# Nanobody design against a Chromatiales ferritin-like diiron domain-containing protein

Target, the ferritin-like diiron domain-containing protein: MSMRSNSRVIGLLGRALQLEMESAQQHMTRASLVSLWGDQALADHLTRLSDEEMGHADLITRQMLLLGYAPPGLSLNPVRPGRNPDEILALSRAHEWETVRFYEESANWFRRFQPDETGALFAHLLEQELGHVRQLGG

Starting nanobody, numbered sequentially along the chain: QVQLVESGGGLVQPGGSLRLSCAASGFTFSDSYMTWVRQAPGKGPEWIAVILSLGTTYRTDSTKGRFTISRDNAKNTLYLQMTSLKPEDTALYYCAKLDLSPSGKDYRGPGTQVTVSS

The two are predicted to dock like this:
Amino acid sequence: MSMRSNSRVIGLLGRALQLEMESAQQHMTRASLVSLWGDQALADHLTRLSDEEMGHADLITRQMLLLGYAPPGLSLNPVRPGRNPDEILALSRAHEWETVRFYEESANWFRRFQPDETGALFAHLLEQELGHVRQLGG
Amino acid sequence: QVQLVESGGGLVQPGGSLRLSCAASGFTFSDSYMTWVRQAPGKGPEWIAVILSLGTTYRTDSTKGRFTISRDNAKNTLYLQMTSLKPEDTALYYCAKLDLSPSGKDYRGPGTQVTVSS
Repeated sequence: MSMRSNSRVIGLLGRALQLEMESAQQHMTRASLVSLWGDQALADHLTRLSDEEMGHADLITRQMLLLGYAPPGLSLNPVRPGRNPDEILALSRAHEWETVRFYEESANWFRRFQPDETGALFAHLLEQELGHVRQLGG
Repeated sequence: QVQLVESGGGLVQPGGSLRLSCAASGFTFSDSYMTWVRQAPGKGPEWIAVILSLGTTYRTDSTKGRFTISRDNAKNTLYLQMTSLKPEDTALYYCAKLDLSPSGKDYRGPGTQVTVSS
């Protein structure tokens, strides 16, 4: 087994974790903001997305631990809370599309070069992120 | 200039099948995310299915697996295979090229009418 193969896999898991934690923080912040504006329906929706993204982070963390690695410390991009509901939805959709692109490329790499449980996880997460895009009106 | 032209619609009896096509030009089709959307009379647009650049597909639950999106990158053509058609599937069907940026808008074609009636 090549150390380079494990390094690539750990790198992909680390990036996935970063994307999910960023999205969870973004949606939690936006949920709180729109709740303060009095839009509880949108707040509940964004809270559910944040909770799901934390669930994704848990799955990624478990996979890293199964491979014998502790998750790295993360540096998350600053939150952009948005100025109104339309901007909030647009920013959230764009981030979800970035995450979709990452998972499709990564899942394809696993399918071609290293078909295993990590690749299956990424394919599963890809499907869930596509569901998130639809929920955000994308 | 992005151009999308749908075809393959028409009148069909319940339970029938249709294959919709979308001819694309003016952009790198193989790099694009493509979708089918329908709009029934008096309703807003409904996202049916998407196909990503590497072939991943995702579809709405409302069609219950009766519709399949596919692409032929060599022909710059998107397809929607529709089976077990129901009167509730009557709508204007159009394809769209997704713009993934926050400020972007999807580009769509004029659509093709599907009418499911006995």

All structures and binding effects described here were predicted by computer, not measured.

## CDR3 and CDR2 against the target helices

The first mutant carried L100G in CDR3, and what it did to predicted binding was weaken it. The starting design stayed as the reference, the best design so far and the basis for each new mutant. The leucine had rested against the target's W97, which glycine could only graze, so the change probably gave up useful hydrophobic packing. The binder also shifted, with its T56 losing hydrogen bonding to target E104 and its Y33 gaining it.

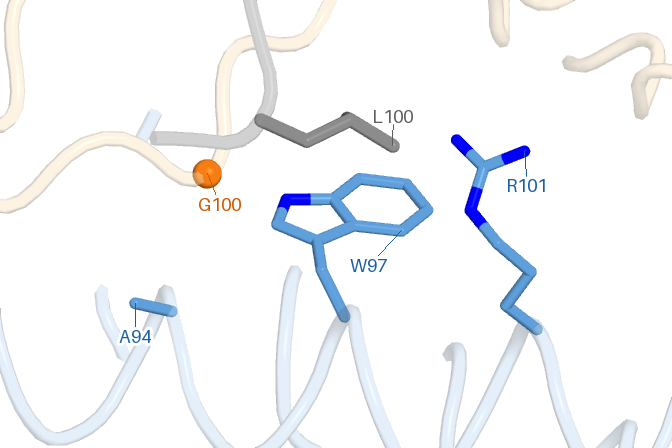
L100G beside target A94, W97 and R101, with the old side chain in gray, the new one in orange and target residues in blue. These views use one predicted model apiece and draw its polar contacts as dashes; the text goes by what most predictions agree on, which may be fewer bonds.

When L98V was introduced in CDR3, the modelled complex was about as tight as before, and the change was not kept. Valine lay against target W97 just as leucine had, suggesting that a shorter aliphatic side chain could do the same job. Elsewhere, hydrogen bonding to target E104 passed from binder T56 to Y33 and the S53 backbone.

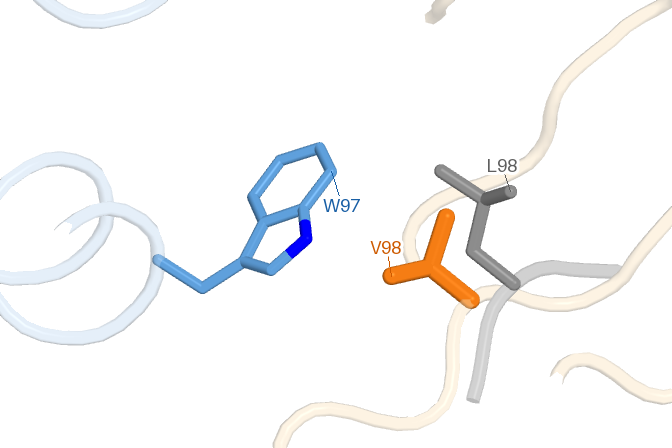
L98V next to target W97.

For predicted binding, T56R in CDR2 together with P102L in CDR3 was highly detrimental. Binder T56 had hydrogen-bonded to target E104 and touched L126, while binder P102 had sat on target A90 and A94. The mutant could not be placed reliably on the target, so there were no new contacts to interpret, and neither change could be blamed alone.

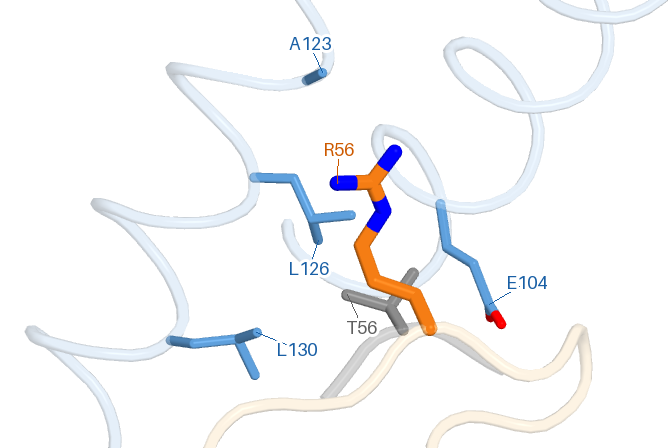
T56R with target E104, A123, L126 and L130.

The Y58D variant's predicted affinity increased, and it became the reference. This CDR2 tyrosine had lain across target E127, L130 and G131. Aspartate kept the contact with L130 and formed a salt bridge to target R134. The site, flanked by charged target residues, may have suited a charged side chain better than a bulky ring, although the effect of the salt bridge could not be separated from that of removing the tyrosine.

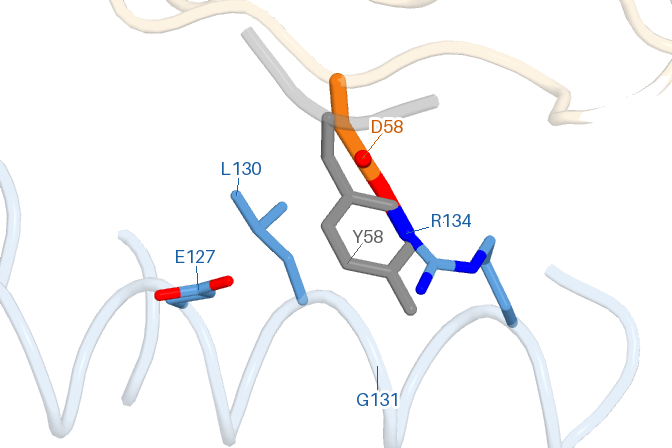
Y58D among target E127, L130, G131 and R134.

## Along the target helix bearing W97 and E104

As for Y33M in CDR1 combined with L100F in CDR3, the binder ended up with much worse predicted binding. Both new side chains still met target W97, and the phenylalanine also reached target E98 and R101. However, binder L52 came away from target L130, and binder P102 left target L91 and A94, its partners in the reference. The pair may have disturbed the fit on either side of the tryptophan, but their separate effects were unknown.

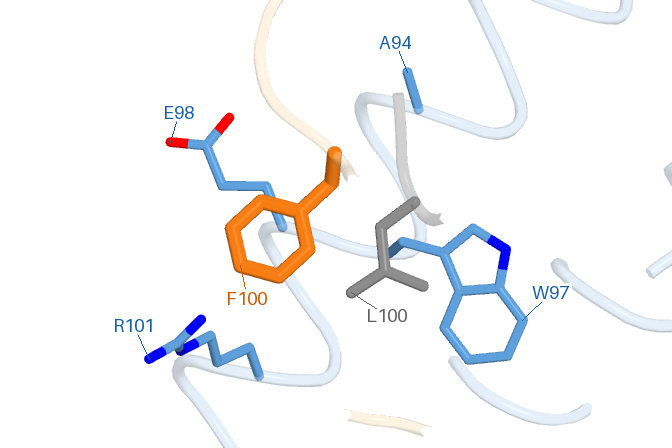
L100F with target A94, W97, E98 and R101.

The L54Y mutation in CDR2 boosted computed affinity and was carried forward. Like leucine, tyrosine lay against target E104, E105 and N108 and hydrogen-bonded to E104 through its backbone. The differences appeared around it. Binder Y33 and the S53 backbone took over hydrogen bonding to target E104 from binder G55 and T56, and Y33 also gained contact with target V100. The broad ring plausibly covered this stretch of helix better, and the rearranged hydrogen bonds may have contributed.

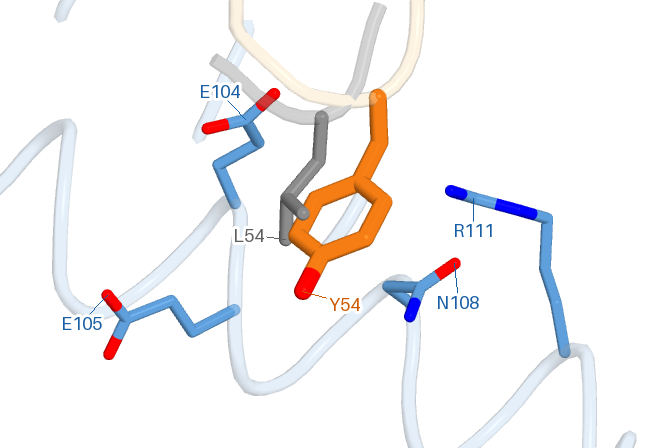
L54Y against target E104, E105, N108 and R111.

What Y33L and P102G together did to predicted binding was weaken it greatly. Leucine at binder position 33 still touched target W97, but it lost V100 and E104 and had no hydroxyl to offer the glutamate. Glycine at binder position 102 hardly reached target L91 and A94, where proline had been seated. Either loss could have mattered, and this mutant did not distinguish them.

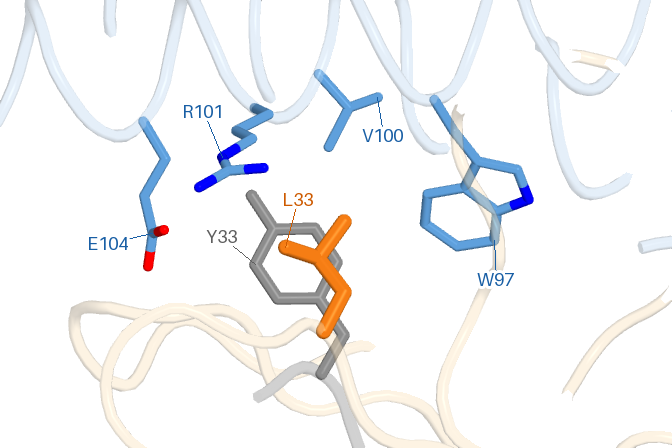
Y33L with target W97, V100, R101 and E104.

When Y54D was introduced, the modelled complex was much weaker. Aspartate kept the backbone hydrogen bond to target E104 and added a hydrogen bond to N108, but it lost contact with E105 and brought its negative charge close to E104. Binder T56 also slipped off target L126, as did binder P102 from target L91. Loss of the ring's packing, compounded by charge repulsion, was a likely explanation.

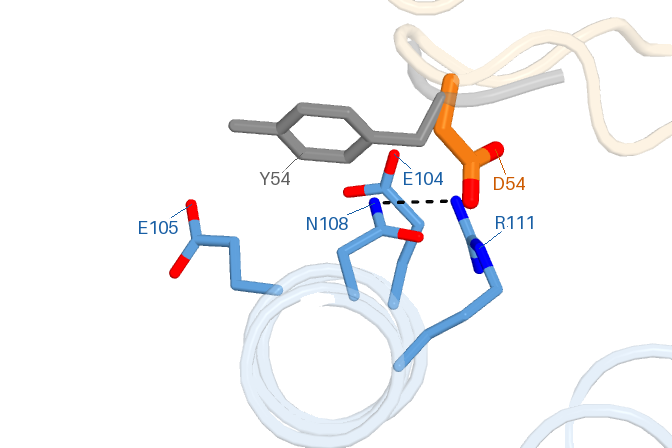
Y54D beside target E104, E105, N108 and R111.

For binding to the target, P102M in CDR3 was predicted to be detrimental. Methionine retained proline's contacts with target L91 and A94 and added A90, while binder Y33 lost touch with target V100. The local contacts did not explain the decline.

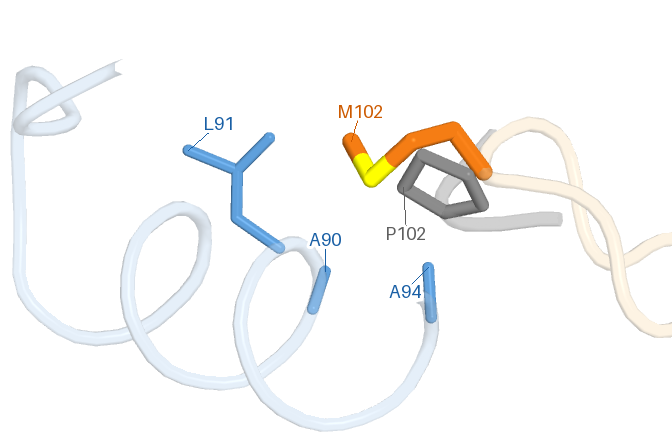
P102M next to target A90, L91 and A94.

The Y54K variant's computed affinity decreased. Lysine kept the backbone hydrogen bond to target E104 and still lay against E104 and N108, but it formed no salt bridge and lost E105. Binder Y33 again parted from target V100. Even beside these glutamates, a positive charge appeared to be worth less than the surface of a ring.

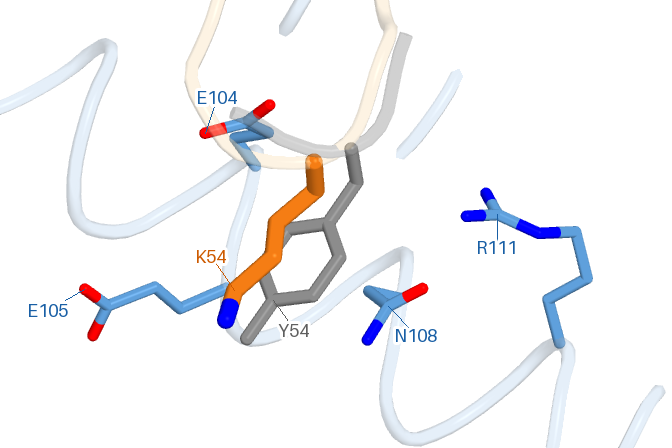
Y54K with target E104, E105, N108 and R111.

## CDR2 from target R134 to N108, and the CDR3 contacts

As for R59E in CDR2, the binder was predicted to bind about as well as before, and the reference kept its arginine. That residue had hydrogen-bonded to target R134 through the backbone, whereas glutamate made only glancing contact. Since reversing the charge had so little effect, this side chain probably contributed little to the interface.

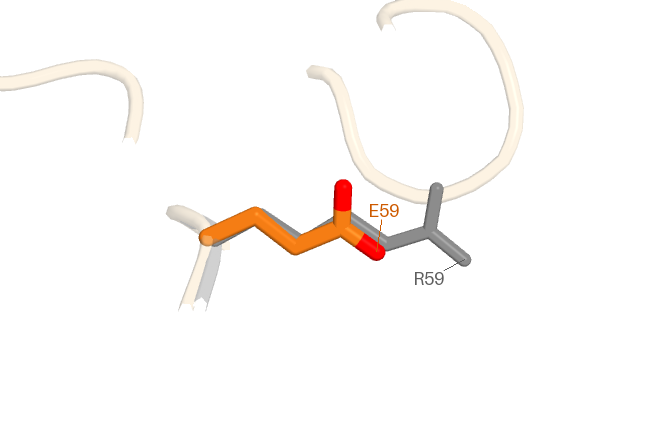
R59E on the binder, with no target residue near enough to be drawn.

The double mutation Y54L and P102G compromised predicted affinity. Leucine touched the same target residues as tyrosine, but hydrogen bonding to target E104 reverted from binder Y33 and S53 to G55 and T56. Glycine gave up proline's seat on target L91 and A94 and merely skimmed A90, R93 and A94. The result agreed with the earlier preference for tyrosine over leucine, while the glycine's share remained uncertain.

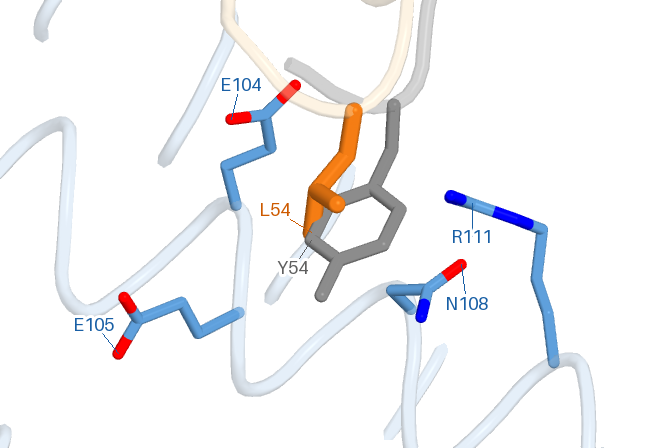
Y54L beside target E104, E105, N108 and R111.

What D58K and P102V together did to predicted binding was strengthen it, and this mutant became the reference. Lysine gave up the aspartate's salt bridge to target R134 and instead lay against L130 and R134, as the long hydrocarbon portion of a lysine can. Valine sat on target A90 and L91, where proline had used L91 and A94, placing a compact nonpolar group on a nonpolar patch. Neither change was tested alone, so neither could take the credit, but the salt bridge was evidently dispensable in this combination.

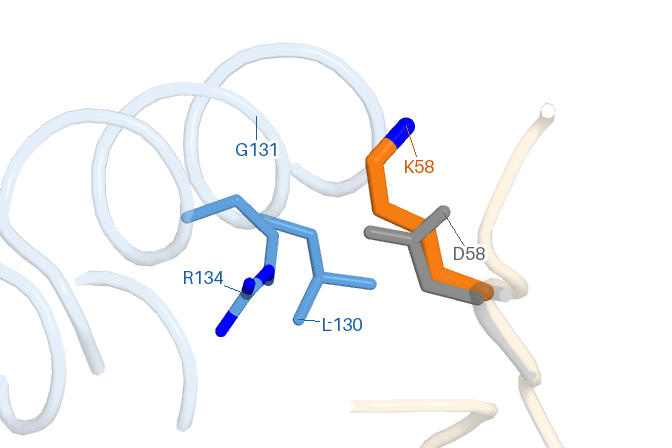
D58K with target L130, G131 and R134.

When Y54L and V102G were introduced, the modelled complex was much weaker. With leucine back, binder G55 and T56 again replaced Y33 and S53 as hydrogen-bond partners of target E104, and Y33 no longer rested against it. Glycine lost valine's packing against target A90 and L91, leaving only faint contact with that end of the site. The size of the drop may have reflected losses in both loops.

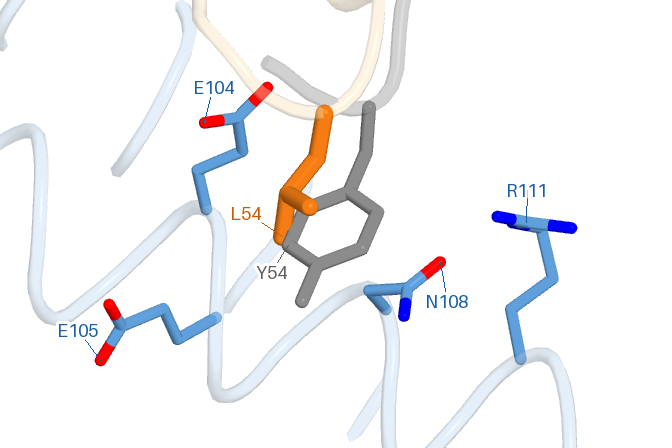
Y54L against target E104, E105, N108 and R111.

For predicted binding, Y54N was strongly detrimental. Like aspartate, asparagine kept the backbone hydrogen bond to target E104, gained a hydrogen bond to N108 and lost E105. Binder K58 also came off target R134. Because asparagine is uncharged, repulsion could not be the common cause of the two declines, and the loss of a large packing surface fitted both better.

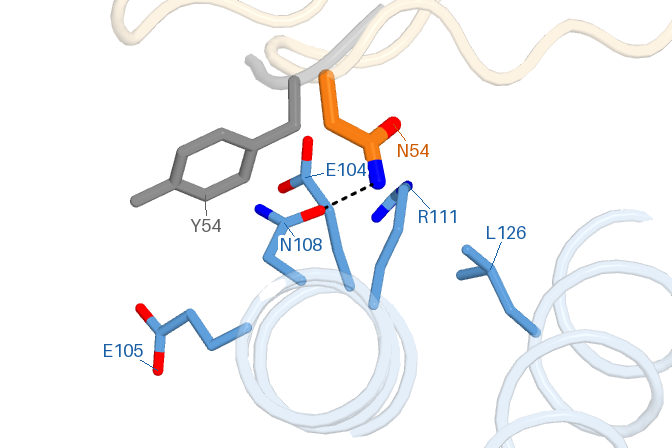
Y54N with target E104, E105, N108, R111 and L126.

In the variant carrying Y54S and L100Y, expected affinity decreased sharply. The changes removed the ring that had covered target E104, E105 and N108 and put a larger, more polar side chain in place of a leucine that had met target W97. No dependable bound arrangement emerged, so the new contacts and the role of each change were unknown.

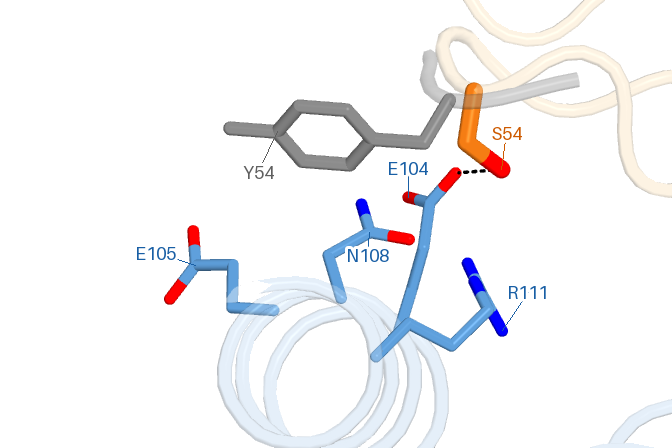
Y54S beside target E104, E105, N108 and R111.

As for G55N in CDR2, the binder ended up with about the same predicted binding, and the change was not adopted. Glycine and asparagine each only brushed target E104, although binder Y33 lost its packing against that residue in the mutant. The position seemed peripheral enough to accept this side chain without profiting from it.

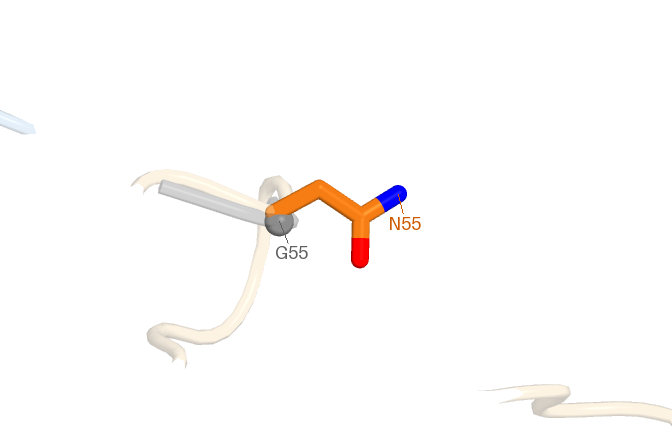
G55N on the binder, with no target residue close enough to be shown.

## The whole interface

The best design overall was the reference produced by D58K and P102V. It differed from the start by L54Y, Y58K and P102V, was predicted to bind far better, and had a confidently modelled interface.

Final nanobody: QVQLVESGGGLVQPGGSLRLSCAASGFTFSDSYMTWVRQAPGKGPEWIAVILSYGTTKRTDSTKGRFTISRDNAKNTLYLQMTSLKPEDTALYYCAKLDLSVSGKDYRGPGTQVTVSS

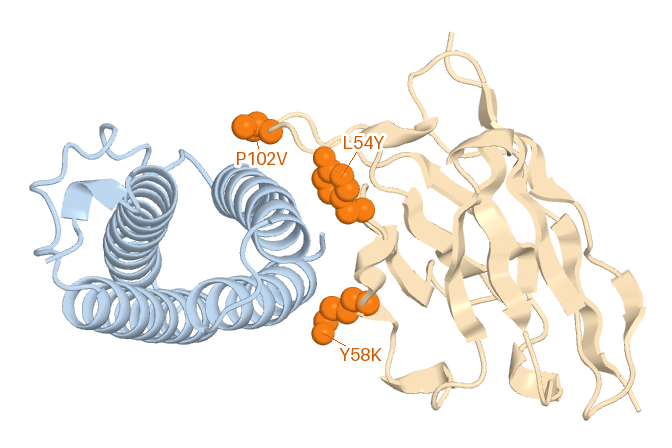
The whole final complex, with the target in pale blue, the binder in pale orange and the side chains that differ from the start as orange spheres.

The predictions favored a binder that surrounded target W97 with hydrophobic side chains and supplied hydrogen bonds to target E104. Binder Y33, L98 and L100 met the tryptophan, with valine tolerated at 98 and glycine disfavored at 100. The glutamate was held by binder Y33 and the backbones of S53 and Y54. Tyrosine at 33 thus served both target residues, and mutants that replaced it fared much worse, though each carried a second change.

The clearest preference was for tyrosine at binder position 54, lying over target E104, E105 and N108. Leucine and lysine were worse there, and the short polar aspartate and asparagine much worse. Binder L52, T56, K58 and framework W47 covered the target patch of L126, L130 and R134, while binder V102 covered target A90 and L91. The favored designs had a charged side chain in place of tyrosine at 58 and a compact nonpolar one at 102, with lysine and valine the best pairing tried. The changes tried at binder positions 55 and 59 made little difference.

The predictions argued against giving up the binder's ring at 54, stripping the side chain from 100 or placing methionine at 102. Aromatic residues at 100, arginine at 56, and glycine or leucine at 102 also appeared in poorer designs, but only alongside other changes. An added contact or hydrogen bond did not by itself signal better predicted binding, particularly when existing packing was lost with it.